# Fitting an antibody to a helical face of lysozyme

The surface covered by this antibody Fv is formed mainly by helices near the two ends of a lysozyme from Pseudomonadota, together with the loops that follow them. It combines nonpolar side chains with several charged ones.

Target sequence: MSESIRIATPLTKLSEGLRLRSYVCPAGKLTIGYGHTGYDVTPGLTITQERADALLEADLAKALAGVRKYVHVPLTAQQEAALVDFVFNLGAERLRTSTLLRLLNSGNYASVSTQLPRWVYGEVNGKAKRLPGLIVRRRANVAMWETRS

Starting antibody: VH: DVQLQESGPSLVKPSQTLSLTCSVTGDSITGGYGSWIRKFPGNRLEYMGYVLDEESIYYNPSLKSRISITRDTSKNQYYLDLNSVTTEDTATYYCANLYLEYWGQGTLVTVSA VL: DIVLTQSPATLSVTPGNSVSLSCRASQSIYIFLHWYQQKSHESPRLLIKYASNLESGIPSRFRGRGRGTRFRLSINSVETEDFGMYFCQQSQNLPFTFGGGTKLEIK

This is the structural model for those sequences.
Amino acid sequence: MSESIRIATPLTKLSEGLRLRSYVCPAGKLTIGYGHTGYDVTPGLTITQERADALLEADLAKALAGVRKYVHVPLTAQQEAALVDFVFNLGAERLRTSTLLRLLNSGNYASVSTQLPRWVYGEVNGKAKRLPGLIVRRRANVAMWETRS
Amino acid sequence: DVQLQESGPSLVKPSQTLSLTCSVTGDSITGGYGSWIRKFPGNRLEYMGYVLDEESIYYNPSLKSRISITRDTSKNQYYLDLNSVTTEDTATYYCANLYLEYWGQGTLVTVSA
Amino acid sequence: DIVLTQSPATLSVTPGNSVSLSCRASQSIYIFLHWYQQKSHESPRLLIKYASNLESGIPSRFRGRGRGTRFRLSINSVETEDFGMYFCQQSQNLPFTFGGGTKLEIK
């Protein structure tokens, strides 16, 4: 397990919450565990805590792969962890097309702290709306990005 | 500025249900988390749990059979119910956001016959 | 549950002197340790997140450090408004847990 996944795990667990029985998320996807989606999630599915943890580890590994695919500059473990949580929450495509990524890849590390707070919108009744949970999550991502080792 | 304020009875009898309200002003609670924390006499703090929505709720296992945390987005409020209280549940009760960055003022609840 | 042990329980200091408060975790919590101040009849106030990140609006005389199981909060040149209770809190695992507190009082 990479250090950045170890650092990201408590943040992602807290921000996603835990459900041991499948449900339909606001985006219309069957979801279980710590925000896990996929064809392996069926209506009425229940899982153990241990299975939820395993799914989370695998999903964080996918997020990390996305971060490493698109970020071409060196990152500390804490910086990488912040982006792992970002990609876990919003997807690698959102990172790929972002002004955040363009500025970071040009060597502008400081800009990440100003770009992360922009990512606070979710869909409520078909409309984009600033969500308090995302505002708080982005603040945690910024704090982690700015953590000195 | 987001502000949280706890309200409810200051005295509850043993075996009854302690019920508290957290009123939030300055932002909507939709898509946000509400946490409950209590501080016992002697300065011991205990995290009680959180609610995001009806599908995403956490309860401290020490309270699991007795606790319920809910919300009403139309009133912009969170709620705490603690069943079957004893004098050991006497504490100051706080609501806070998920990362405990800002807290309400706290409300003292005394459990006494 | 992760146990946090704070020491000392009480710390008496003359304003202008510096102090260091200790928090020890029963298992590794990496950097997921946060510090709060609570004065009489007030709610807790967040000082430091993630072991070392100073919260906005908190004076720079506060400094946190540590990783793993051992953490310290330092206050350089204590001011009269700094007296009160200090708590550490971990967010590595749910439930979040708190230390027993250190009372900072005037000598």

All structures and binding effects described here come from computation, not measurement. The prefixes H: and L: mark the antibody's heavy and light chains, and residues without a prefix belong to the target. Numbering is sequential along each chain. Each mutant is made from, and compared with, the best design so far, called the template.

## The first loop of each chain

Should H:G31->W be adopted, the target is predicted to be held far more weakly. In CDR-H1, the glycine's backbone hydrogen-bonds to that of G133, while the mutant has no reliable docked position. Such a close approach of backbones may leave little room for tryptophan, so glycine stays.

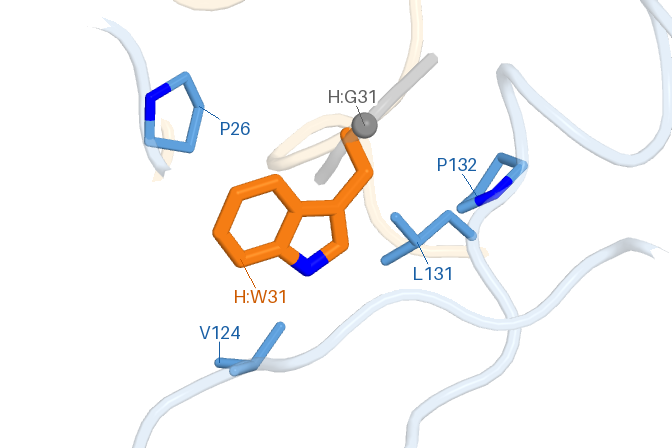
H:G31->W beside P26, V124, L131 and P132, with the old side chain in gray, the new in orange and target residues in blue. Only one of the repeated predictions is pictured each time, with dashes for its possible hydrogen bonds; only those that persist from model to model count as bonds in the text.

The L:F32->I mutant is expected to bind far less avidly than the template. This CDR-L1 phenylalanine rests against I7, P10 and M144, and with isoleucine the binding arrangement becomes uncertain. A flat ring probably fits this nonpolar patch better than a branched chain. The edit is dropped.

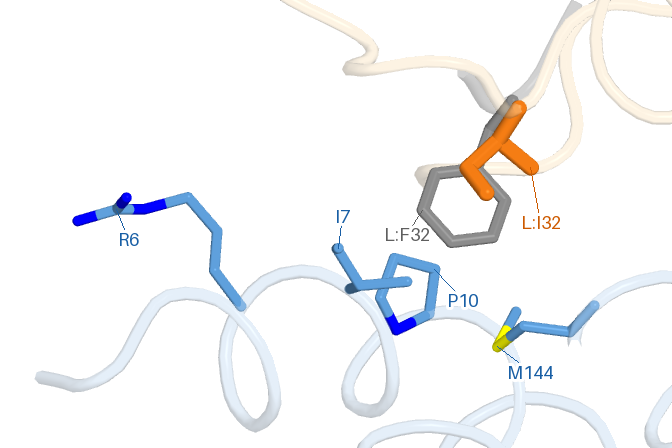
L:F32->I, overlaid on the template's pose, with R6, I7, P10 and M144.

In this model, L:Y30->K appears to leave the binder much worse at binding the target. The tyrosine, also in CDR-L1, lies against R6, whereas the lysine mutant cannot be placed with confidence. Swapping a ring for a positive charge beside arginine may both remove packing and add repulsion. Tyrosine is kept.

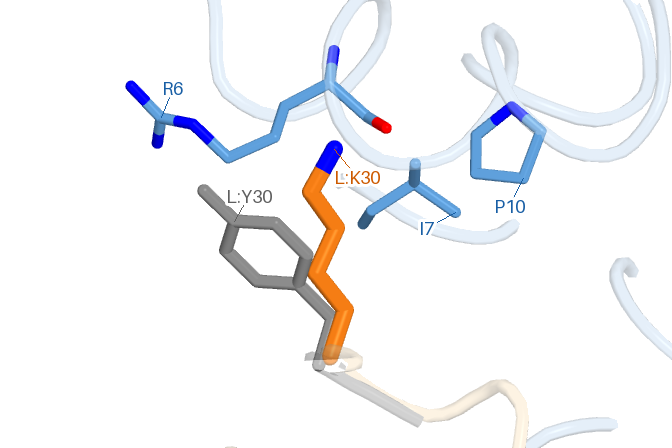
L:Y30->K, overlaid on the template's pose, with R6, I7 and P10.

Carrying H:Y33->L, the binder is predicted to attach far less firmly. This CDR-H1 tyrosine touches S15 and hydrogen-bonds to its backbone. The mutant yields no dependable complex, so it is unclear whether losing tyrosine or adding leucine does the harm. The starting design remains the template.

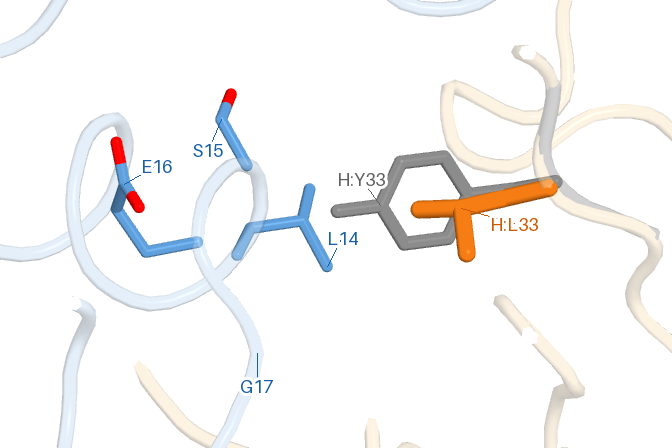
H:Y33->L, overlaid on the template's pose, with L14, S15, E16 and G17.

## Around target residues L14 and S15

With L:L94->I, predicted binding stays about where it is. The CDR-L3 leucine only grazes L14, and isoleucine settles against it. This closer nonpolar contact brings no clear benefit, and the edit is not carried forward.

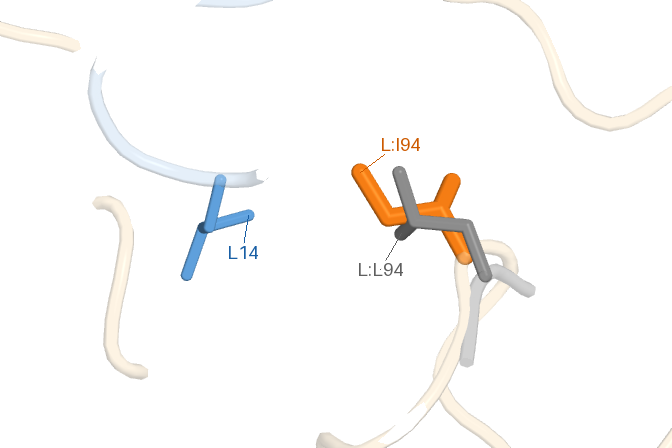
L:L94->I next to the target's L14.

Should H:Y33->P be adopted, the model has the target held more tightly. Proline gives up the contacts with S15 and makes no lasting ones of its own, but H:Y50 in CDR-H2 now meets L14. The tyrosine is evidently dispensable. Since leucine fares badly here, proline's constrained backbone may be helping to shape the loop. This mutant becomes the template.

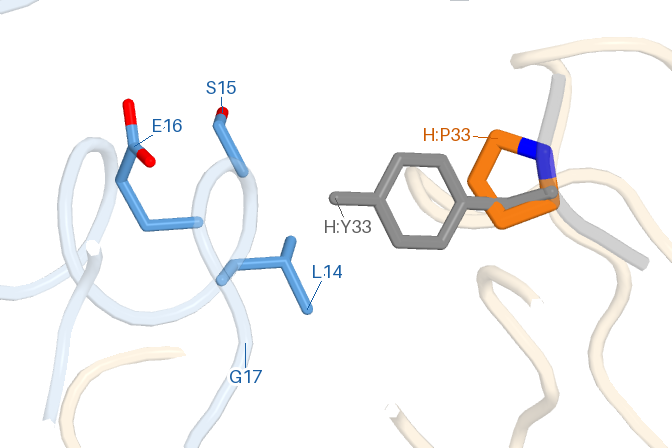
H:Y33->P with L14, S15, E16 and G17.

The H:Y99->E mutant is expected to bind far less avidly than the template. From CDR-H3, the tyrosine nestles among L11, L14, V136, R137 and A140 and hydrogen-bonds to S15. No convincing complex emerges with glutamate, plausibly because burying a charge in this largely nonpolar site is costly. The edit is discarded.

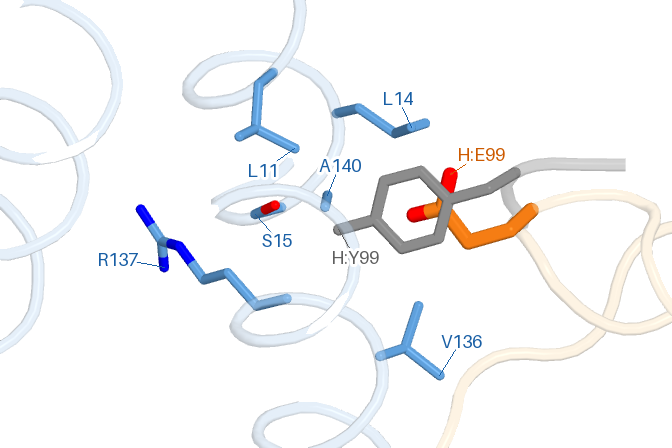
H:Y99->E among L11, L14, S15, V136, R137 and A140.

## The P10 patch and nearby L14

In this model, L:Q92->Y appears to leave the binder far better at binding the target. The CDR-L3 glutamine hardly reaches P10, whereas tyrosine lies against it, and aromatic rings often pair well with proline.

Elsewhere, H:D53 gains a salt bridge and H:S56 a hydrogen bond to R19, and L:I31 meets I7. Hydrogen bonds involving backbone are lost between H:E55 and R19 and between L:N53 and A143. The benefit may therefore include a wider resettling of the antibody. This mutant is the new template.

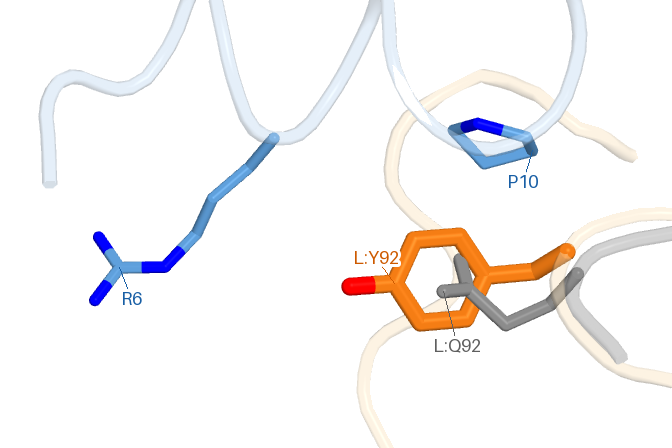
L:Q92->Y with R6 and P10.

Carrying L:Y92->M, the binder is predicted to attach much less firmly. Methionine still touches P10, but the contacts just gained by H:D53, H:S56 and L:I31 disappear, and the older hydrogen bonds return. A flexible chain seems unable to seat the antibody as tyrosine does, so the template stands.

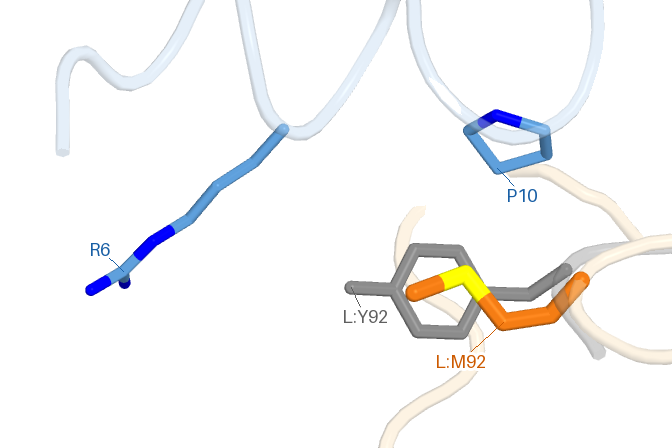
L:Y92->M with R6 and P10.

With L:Y92->V, computed binding drops sharply. Valine also reaches P10, yet L:Y30 leaves E3, L:I31 leaves I7, and L:Y50 loses a backbone hydrogen bond with T147. Hydrogen bonds regained by H:E55 and L:N53 apparently do not compensate. Nonpolar contact with P10 alone seems insufficient, and tyrosine stays.

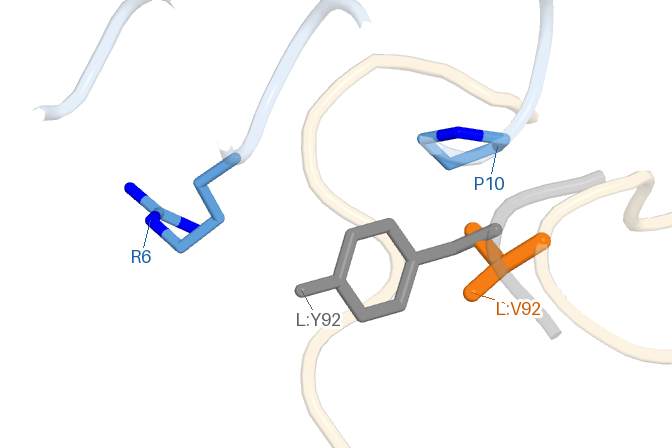
L:Y92->V with R6 and P10.

Should L:Y92->F be adopted, the target is expected to be held more weakly. Phenylalanine keeps the P10 contact and costs less than methionine or valine, which suggests that the ring matters. L:N53 regains its bond to A143, but L:I31 parts from I7, and hydrogen bonds from L:Y50 to T147 and from L:S52 to R148 are lost. Tyrosine is retained, though no direct contact explains the value of its hydroxyl.

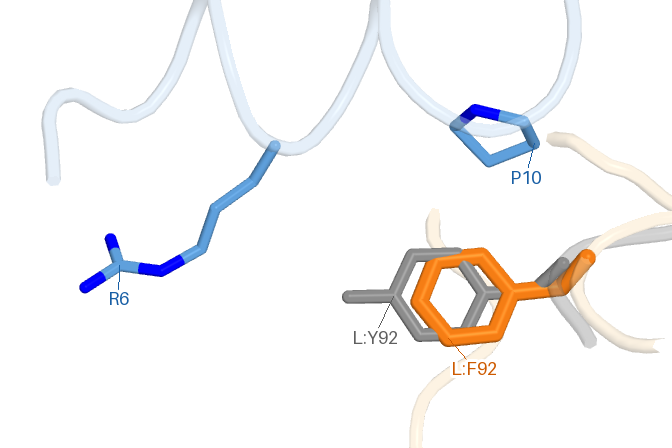
L:Y92->F with R6 and P10.

The H:Y50->H mutant is predicted to bind about as well as the template. Tyrosine leans on L14, which the smaller histidine only brushes. H:E55 recovers its backbone hydrogen bond with R19, and L:K49 no longer sits near the like-charged R139, while L:Y30 loses E3 and L:Y50 its bond to T147. These changes may cancel out, and the template is unchanged.

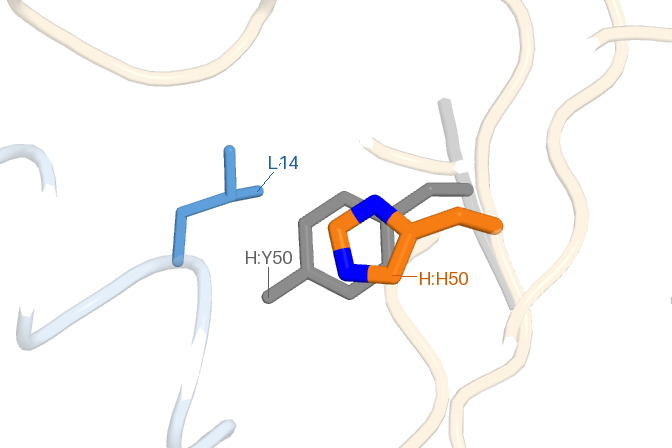
H:Y50->H next to the target's L14.

In this model, L:Y92->T appears to leave the binder far worse at binding the target. Where tyrosine covers P10, threonine gives no trustworthy placement of the antibody. A short, polar side chain presumably cannot stand in for the broad ring, and the edit is set aside.

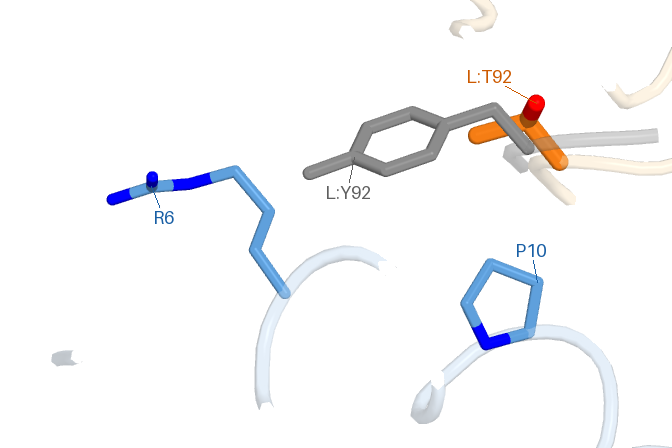
L:Y92->T with R6 and P10.

## Along the helix from I7 to S15

Carrying L:F32->H, the binder is expected to attach more firmly. Histidine keeps a flat ring against I7 and P10, and its polar character accompanies a new hydrogen bond to the backbone of I7. It gives up M144, which L:Y50 now covers, and L:R67 gains a hydrogen bond to the backbone of S149. A compact ring able to hydrogen-bond seems to suit this site. This mutant becomes the template.

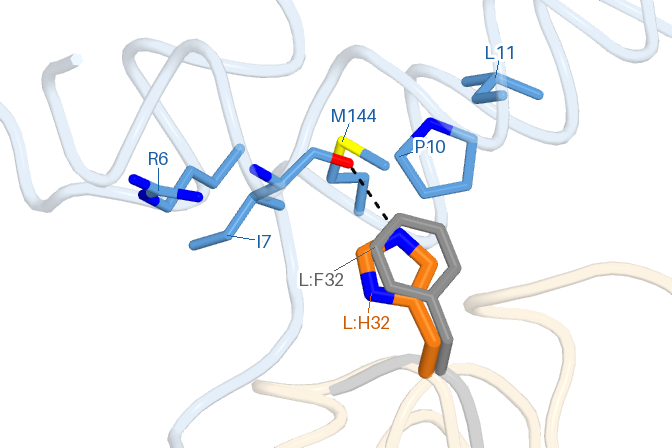
L:F32->H with R6, I7, P10, L11 and M144.

With L:H32->Y, modelled binding goes down. Tyrosine retains histidine's contacts and also touches L11 and bonds to its backbone, while L:I31 reaches Q78. However, L:Y30 loses its packing against E3, as does L:Y50 against M144 and T147. The longer side chain may gain its contacts at its neighbors' expense, so histidine stays.

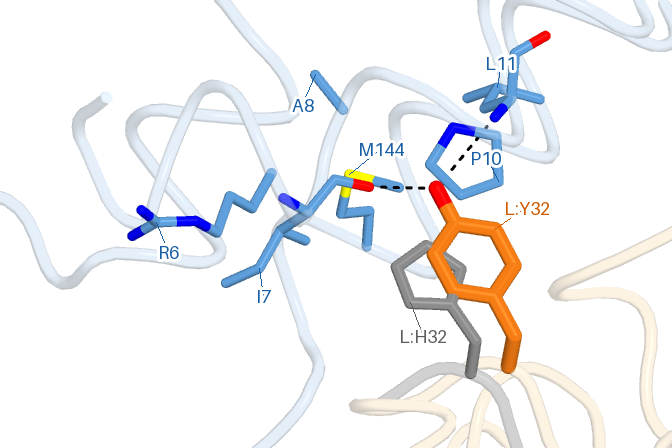
L:H32->Y with R6, I7, A8, P10, L11 and M144.

Should H:Y99->L be adopted, the target is predicted to be held about equally tightly. Leucine keeps L14 and V136 but loses L11 and the hydrogen bond to S15, while L:Y50 trades packing on T147 for A140. Set beside the glutamate result, this suggests that nonpolar bulk matters more here than the hydroxyl. The template keeps tyrosine.

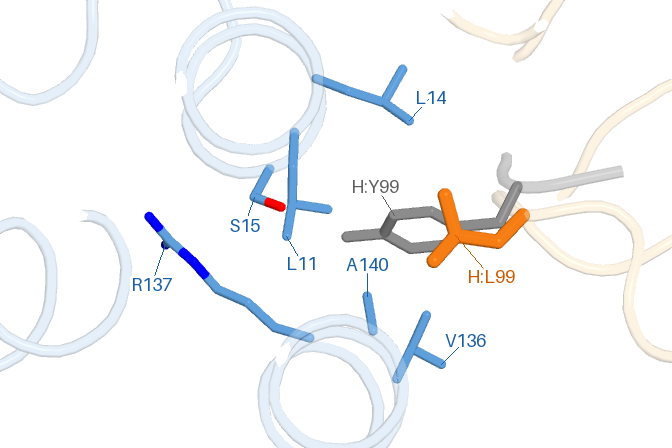
H:Y99->L among L11, L14, S15, V136, R137 and A140.

## The whole interface

The best design carries H:Y33->P + L:Q92->Y + L:F32->H. It is predicted to bind far better than the starting antibody, and its interface is modelled with confidence.

Final antibody: VH: DVQLQESGPSLVKPSQTLSLTCSVTGDSITGGPGSWIRKFPGNRLEYMGYVLDEESIYYNPSLKSRISITRDTSKNQYYLDLNSVTTEDTATYYCANLYLEYWGQGTLVTVSA VL: DIVLTQSPATLSVTPGNSVSLSCRASQSIYIHLHWYQQKSHESPRLLIKYASNLESGIPSRFRGRGRGTRFRLSINSVETEDFGMYFCQQSYNLPFTFGGGTKLEIK

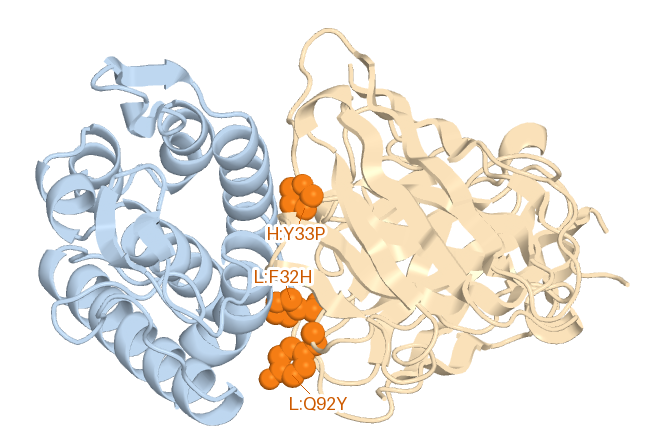
The final complex, with the target in pale blue, the binder in pale orange and side chains that differ from the start as orange spheres.

The predictions favor rings over I7 and P10: tyrosine at L:92 and the compact, hydrogen-bonding histidine at L:32. At H:99 they favor a sizable hydrophobic side chain, tyrosine or leucine, which covers L14 alongside H:Y50, H:L98 and L:F96. Proline is preferred at H:33, perhaps for loop shape. Salt bridges join H:D53 and H:E55 to R19, H:E101 to R139 and L:R67 to E3, although no mutant tests them directly.

The predictions argue against tryptophan at H:31, leucine at H:33, lysine facing R6 and glutamate in the nonpolar site at H:99. They also disfavor non-aromatic side chains at L:32 and L:92, and replacing the histidine at L:32 with a larger ring, even one that touches more of the target.